# A helical, greasy face on a bacterial repressor, and the small protein modelled against it

## The surface being covered

The target is a transcriptional repressor from a bacterium, a protein that switches genes off by binding DNA. The binder, a minibinder of 66 residues, covers a mostly helical face of it, with nonpolar side chains through the middle, basic and acidic ones around them, and a few loop residues at the margin.

Target sequence: MNKKERRLRLALLEHVSAVRGLPVTAQRRAVLKTVLEMYNHPSAEQVYAAVAMRQQRVSRATVYRALDTLVEMRLLARLSHPGRVARFDMRLACHHHLICMRCDAVLDFEDERLDEIQGDPPDTAVQGFRLRELQVQLRGVCGVCRAGAPG

Starting binder sequence: NKLEELFKAAYKSDDGEEILAAELKGYLDPEQMETFKKNFKKFKKDFPSDEEDFIEFAKLFIEVLR

The structures and the binding outcomes described here are computational predictions from a structural model; they are likely, but no experiment has verified them.

On the target, the nonpolar strip comprises Leu8, Leu12, Val16 and Val19, with His15 and Ala18 among them. Lys4 and Glu5 lie toward one end and Arg20 toward the other, while Arg74, Leu75 and Leu92 come from loops. The starting binder meets this strip mainly with helix 4, through Phe57, Leu60, Phe61, Val64 and Leu65. Helix 3 adds Gln32 and Thr35, and the loop before helix 4 adds Phe47. Binder Asp53 forms a salt bridge with target Lys4.

## Helix 4 and helix 3 along the nonpolar strip

There is reason to expect that Phe61 to Tyr together with Leu65 to Arg makes binding to the target much weaker. In the incumbent, Phe61 packs against target Leu12, His15, Val16 and Val19, and Leu65 against Val16 and Val19. The variant has no reliably placed interface, so its new contacts can't be read. A charged Arg among valines is a likely problem, but the substitutions are not separated. The incumbent stays.

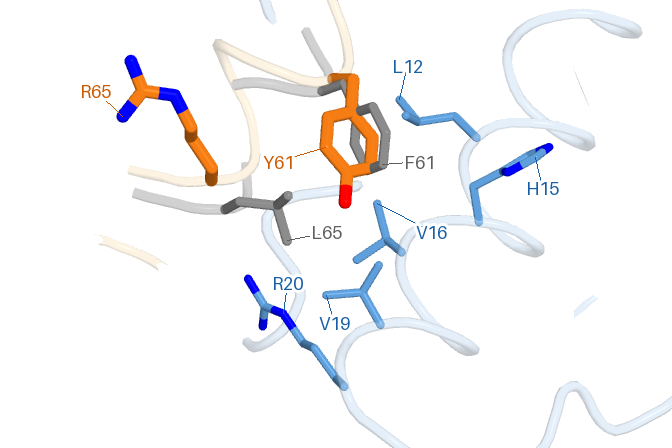
Phe61 to Tyr and Leu65 to Arg, old side chains gray and new ones orange, with target Leu12, His15, Val16, Val19 and Arg20 in blue. Only one of the repeated predictions is pictured each time, with dashes for its possible hydrogen bonds; the text goes by what most predictions agree on, which may be fewer bonds.

Asn39 to Gln, in helix 3, was evaluated for its effect on binding to the target, and the predicted call is favorable. Asn39 only grazes target His15 and Ala18. Gln39 packs on both and hydrogen-bonds to His15 through its side chain and its backbone. The longer amide probably reaches what the shorter one could not, outweighing the lost contacts of Gln32 with Val19 and Leu65 with Val16. Gln39 is carried forward in the new incumbent.

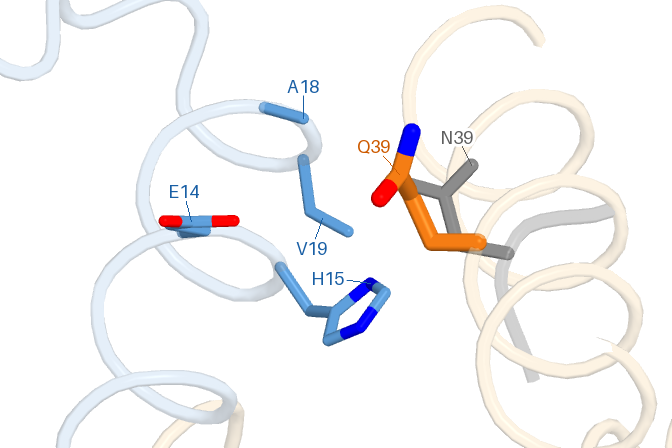
Asn39 to Gln, with target Glu14, His15, Ala18 and Val19.

With Glu56 to Ser, in helix 4, the predicted affinity of the binder for the target falls sharply. Glu56 sits near target Glu5, a pairing of like charges, and Ser56 makes no steady contact. Removing that repulsion might be expected to help, so the contacts do not explain the drop. Glu56 stays.

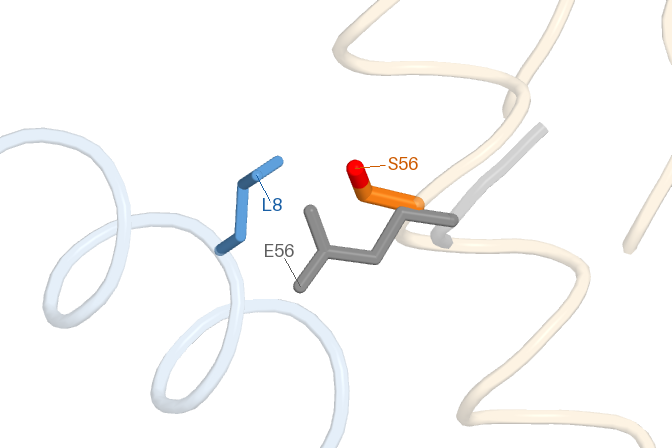
Glu56 to Ser, with target Leu8.

## Leu60 and its neighbors

Carrying Gln32 to Asn and Leu60 to Ile, the binder forms a modelled interaction with the target that is far weaker than that of the incumbent. Gln32 barely meets target Val19 and Arg20, and the shorter Asn32 meets neither steadily. Ile60 still packs on Leu12 and Leu92, as Leu60 does. Binder Asp50 gains a salt bridge with Lys4, but Leu28 loses Val19, and Thr35 and Gln39 lose Ala18. Loosened helix 3 packing may contribute; which substitution is responsible stays open. Neither is kept.

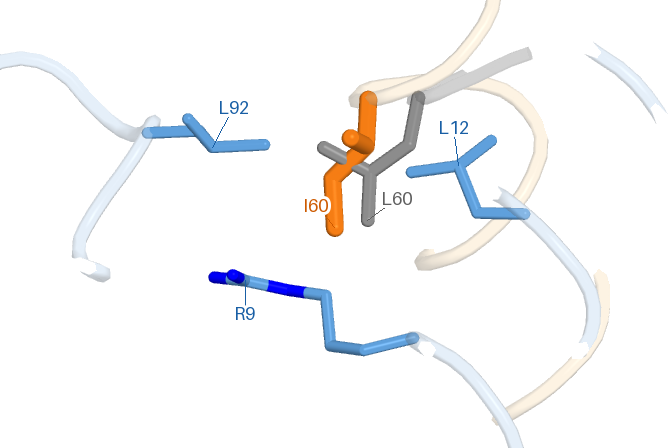
Leu60 to Ile, with target Arg9, Leu12 and Leu92.

Given Asp53 to Glu and Leu60 to Ile, the model would expect binding that is greatly diminished. Asp53 packs on target Lys4 and forms a salt bridge with it; Glu53 keeps the packing but not the salt bridge. Ile60 holds Leu12 and loses Leu92, and the contacts of Leu28, Thr35 and Gln39 thin out as in the previous variant. Losing the charge pairing is a plausible factor, though the pair cannot assign blame. The incumbent is unchanged.

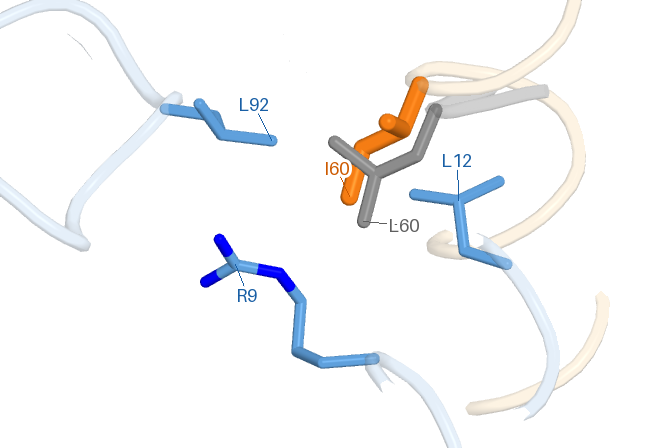
Leu60 to Ile, here in the variant with Asp53 to Glu, with target Arg9, Leu12 and Leu92.

## The loop at Phe47 and the end of helix 4

There is reason to expect that Phe47 to Arg makes binding to the target much weaker. Phe47 packs on target Leu8; Arg47 gives that up for a salt bridge with target Glu14. Thr35 and Gln39 also lose Ala18, and Leu28 loses Val19, while Gln39 gains Val19. The new charge pairing apparently does not repay the lost nonpolar contact. Phe47 remains.

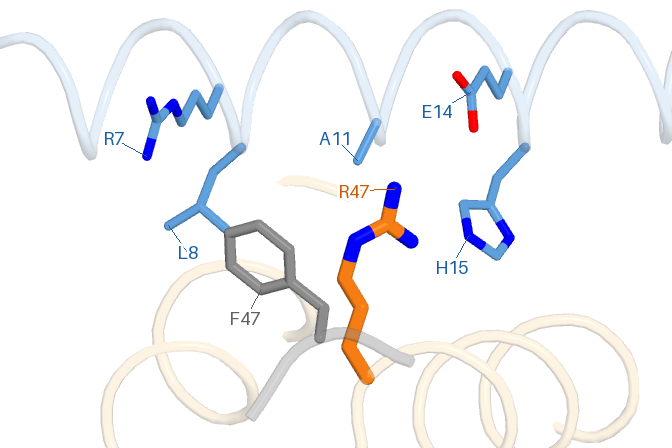
Phe47 to Arg, with target Arg7, Leu8, Ala11, Glu14 and His15.

Glu63 to Asn with Val64 to Ala was evaluated for its effect on binding to the target, and the predicted call is favorable. Glu63 grazes target Arg74, and Asn63 grazes Arg74 and Asp120. Val64 packs on Val16, Arg74 and Leu75; Ala64 keeps only Val16, along with the backbone hydrogen bond to Arg20. Elsewhere, Phe36 and Gln39 gain Val19 and Asp46 gains Leu8, while Phe43 loses Leu8, Phe57 loses Leu12 and Asp53 keeps only its salt bridge to Lys4. Having no negative charge near Asp120 may help, but the substitutions are untested apart. Both join Gln39 in the new incumbent.

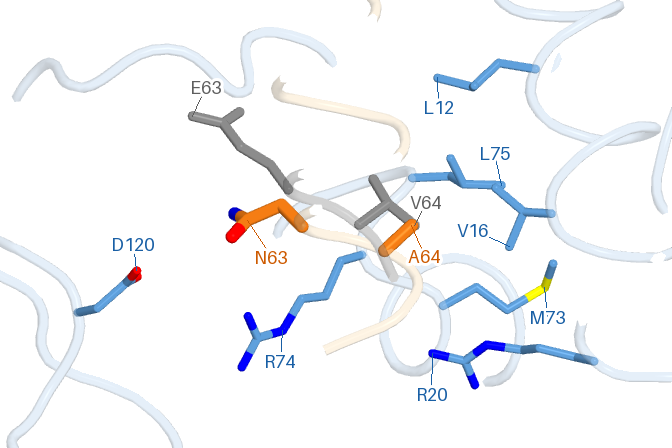
Val64 to Ala and Glu63 to Asn, with target Leu12, Val16, Arg20, Met73, Arg74, Leu75 and Asp120.

## Helix 3 and the outlying loops

With Phe40 to Leu, in helix 3, the predicted affinity of the binder for the target stays about where it was. Neither side chain has a steady target contact, which fits the small effect. Around them, Phe36 and Gln39 lose Val19 and Asp46 loses Leu8, while Lys42 gains His15, Phe47 gains Arg7 and Phe57 gains Leu12. Phe40 is retained.

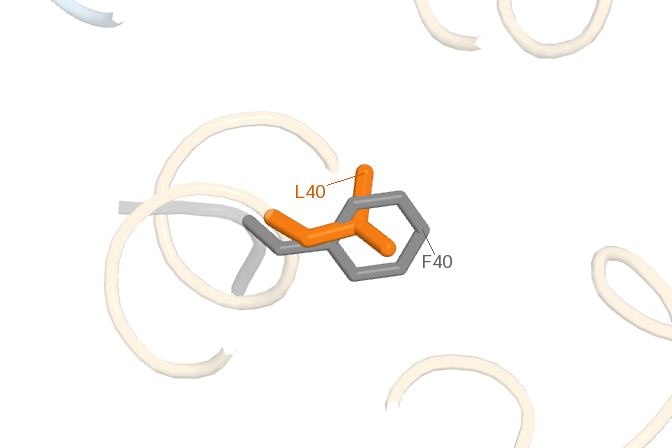
Phe40 to Leu, with no target residue close enough to be drawn.

Carrying Tyr27 to Phe, the binder forms a predicted interaction with the target that roughly matches that of the incumbent. Tyr27, in a loop, just touches target Asp123, and Phe27 touches nothing steadily. So slight a contact probably has little to lose. The incumbent keeps Tyr27.

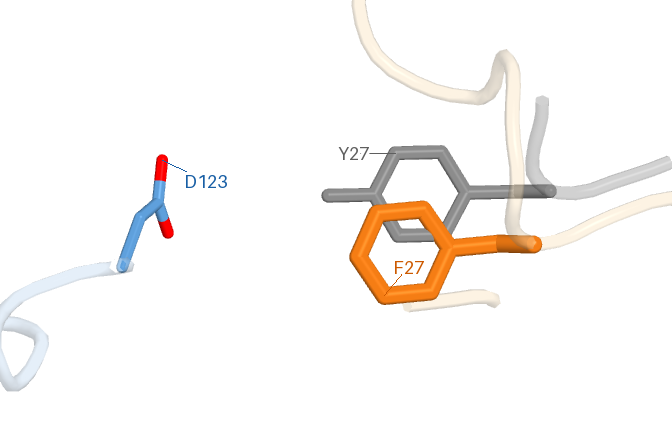
Tyr27 to Phe, with target Asp123.

Given Arg66 to Gln, the model would expect binding that is essentially unaltered. Arg66, in the loop after helix 4, brushes target Arg74, a meeting of like charges. Gln66 instead makes a backbone hydrogen bond to target Arg132, while Leu65 loses Val16. These changes may offset one another. Arg66 stays.

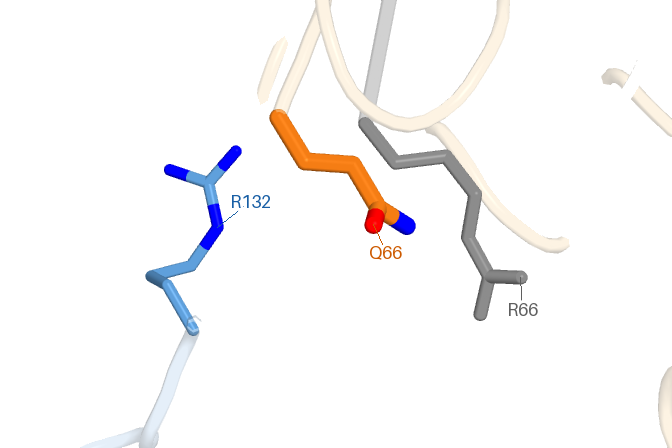
Arg66 to Gln, with target Arg132.

## Back to the center of helix 4

There is reason to expect that Asp53 to Tyr with Leu60 to Ile makes binding to the target neither appreciably stronger nor weaker. Tyr53 gives up the salt bridge with Lys4, but packs on Lys4 and Glu5 and hydrogen-bonds to Glu5. Ile60 retains Leu12 and Leu92. Phe43 and Phe57 gain Leu12, while Phe61 loses Val19. Tyr probably compensates for the missing charge with its ring and hydroxyl. Ile60 is evidently tolerable in this company, but neither substitution is adopted.

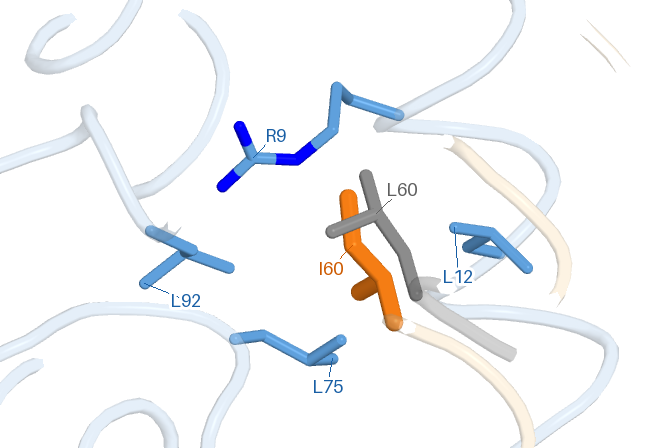
Leu60 to Ile, here in the variant with Asp53 to Tyr, with target Arg9, Leu12, Leu75 and Leu92.

Phe61 to Gln was evaluated for its effect on binding to the target, and the predicted call is unfavorable. Phe61 spans Leu12, His15, Val16 and Val19; Gln61 holds only Leu12. Phe36 and Gln39 also lose Val19, and Gln39 exchanges its side-chain hydrogen bond to His15 for a backbone one. Gln32 gains Val19 and Phe43 gains Leu8. A polar amide likely makes a poor substitute for an aromatic ring here. Phe61 is kept.

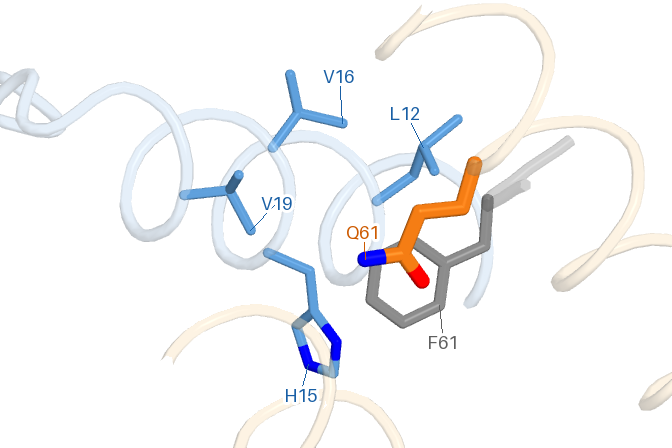
Phe61 to Gln, with target Leu12, His15, Val16 and Val19.

## From Arg20 to Leu8

With Gln32 to Glu, the predicted affinity of the binder for the target stays about where it was. Gln32 barely meets Val19 and Arg20, whereas Glu32 packs on Val19 and forms a salt bridge with Arg20. The backbone hydrogen bond to Arg20 passes from Ala64 to Leu65. The opposite charges suit each other, yet the model sees no clear net gain. Gln32 remains.

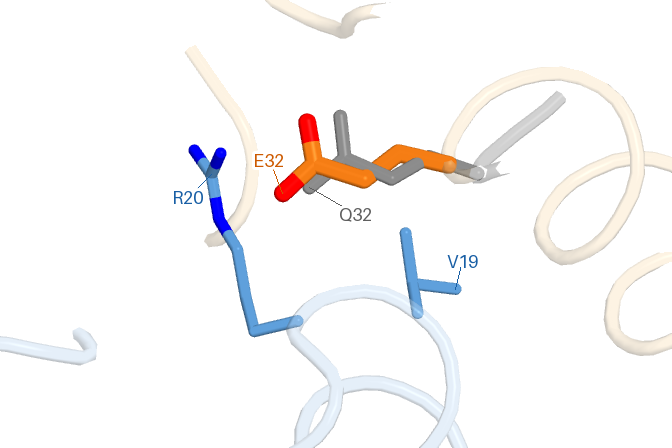
Gln32 to Glu, with target Val19 and Arg20.

Carrying Phe47 to His and Leu65 to Ile, the binder forms a modelled interaction with the target that is weaker than that of the incumbent. His47 still packs on Leu8, and Ile65 on Val16 and Val19. What disappears is nearby: Asp46 loses Leu8 and Asp50 its salt bridge with Lys4. Those losses may matter, but the cause cannot be assigned to either substitution. The incumbent stands.

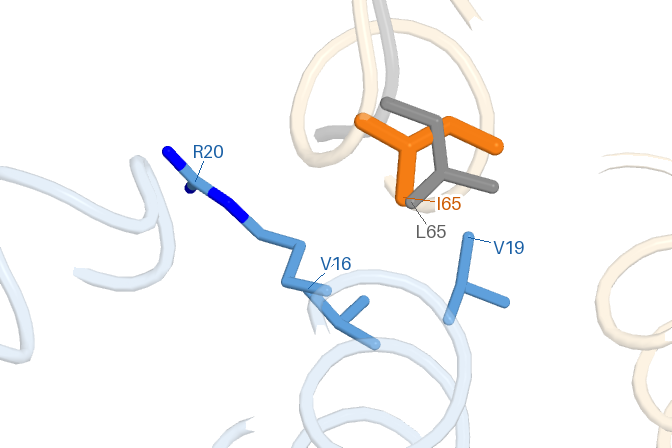
Leu65 to Ile, with target Val16, Val19 and Arg20.

Given Leu60 to Phe and Leu65 to Arg, the model would expect binding that is greatly diminished. Leu60 packs on Leu12 and Leu92, and Leu65 on Val16 and Val19. The variant's interface is too uncertain to read. Placing a charge beside the valines is again a reasonable suspicion, with the larger Phe60 a possible contributor. Both leucines stay.

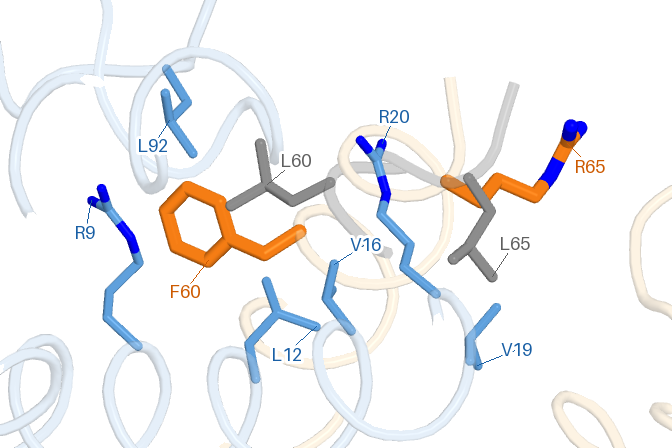
Leu60 to Phe and Leu65 to Arg, with target Arg9, Leu12, Val16, Val19, Arg20 and Leu92.

## Supports around the core

There is reason to expect that Phe43 to Thr with Ala64 to Pro makes binding to the target much weaker. Phe43 packs on His15, and Thr43 has no steady contact. Pro64 keeps both the packing on Val16 and the backbone hydrogen bond to Arg20. Phe36 shifts from Val19 to His15, and Gln39 loses Val19 and its side-chain hydrogen bond to His15. Proline often disrupts helices, so it is suspect, as is the lost aromatic ring. Neither is carried forward.

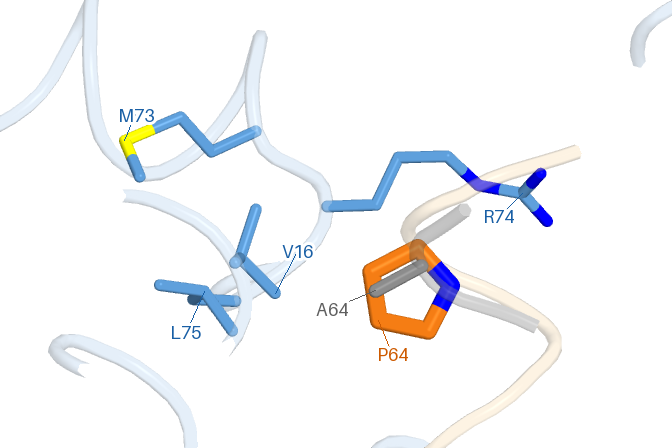
Ala64 to Pro, with target Val16, Met73, Arg74 and Leu75.

Lys42 to His with Phe47 to Asp was evaluated for its effect on binding to the target, and the predicted call is strongly unfavorable. Lys42 only grazes His15, while Phe47 packs on Leu8. No dependable placement emerges for the variant, so its contacts are unknown. An acid facing Leu8 is the likelier liability, though not an isolated one. The incumbent is unchanged.

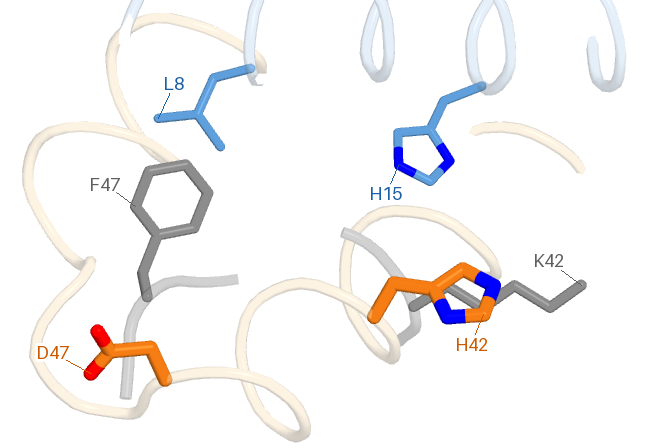
Phe47 to Asp and Lys42 to His, laid onto the earlier design's pose, with target Leu8 and His15.

With Ala58 to Leu and Phe61 to Leu, the predicted affinity of the binder for the target falls. Residue 58 has no steady target contact before or after. Leu61 retains Leu12 but loses His15, Val16 and Val19. Phe36 and Gln39 lose Val19 and Asp46 loses Leu8, while Phe57 gains Leu12. The smaller, non-aromatic side chain at 61 probably covers too little, although Ala58 to Leu could contribute. Neither is kept.

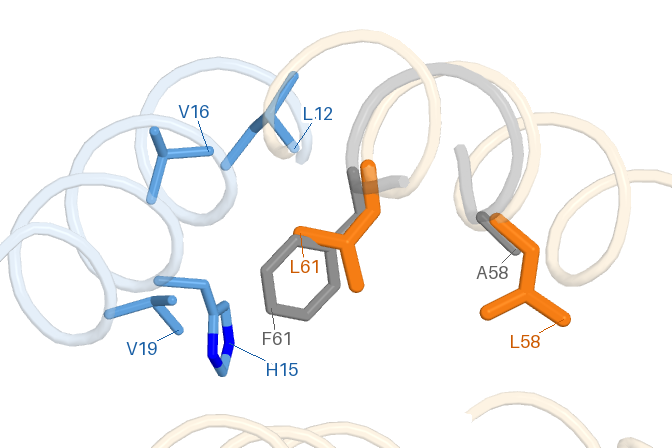
Phe61 to Leu and Ala58 to Leu, with target Leu12, His15, Val16 and Val19.

## What this target wants from a binder

The best design overall is the starting binder with Asn39 to Gln, Glu63 to Asn and Val64 to Ala, and its predicted interface is confidently placed.

Final binder sequence: NKLEELFKAAYKSDDGEEILAAELKGYLDPEQMETFKKQFKKFKKDFPSDEEDFIEFAKLFINALR

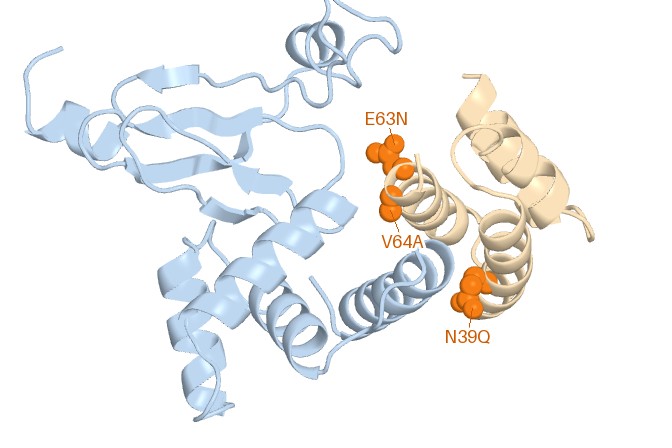
The whole final complex, target pale blue and binder pale orange, with the side chains that differ from the start as orange spheres.

The predictions favor a nonpolar core on helix 4. Position 61 wants Phe, whose ring spans Leu12, His15, Val16 and Val19; Gln alone is predicted to weaken binding, and Tyr and Leu fare poorly in pairs. Leu65 suits the valines, and both pairs that put Arg there do badly. Leu60 covers Leu12 and Leu92, but Ile can be tolerated, depending on its companions.

At position 47, an aromatic Phe against Leu8 is favored. Arg is strongly disfavored there, and Asp and His also accompany losses. On helix 3, Gln39 is the clearest single gain, matching His15 with both packing and hydrogen bonds. At the end of helix 4, Asn63 with Ala64 is favored as a pair, with the credit unassigned.

Near Lys4, Asp53 offers a fitting charge, though Tyr can apparently stand in by also engaging Glu5. Glu56 is worth keeping even though its contacts do not say why. Positions 27, 32, 40 and 66 tolerate at least some changes, and a new salt bridge, as at 32 or 47, does not by itself promise a gain. Above all, the predictions advise against putting charge into the nonpolar strip or trading its broad contacts for polar ones.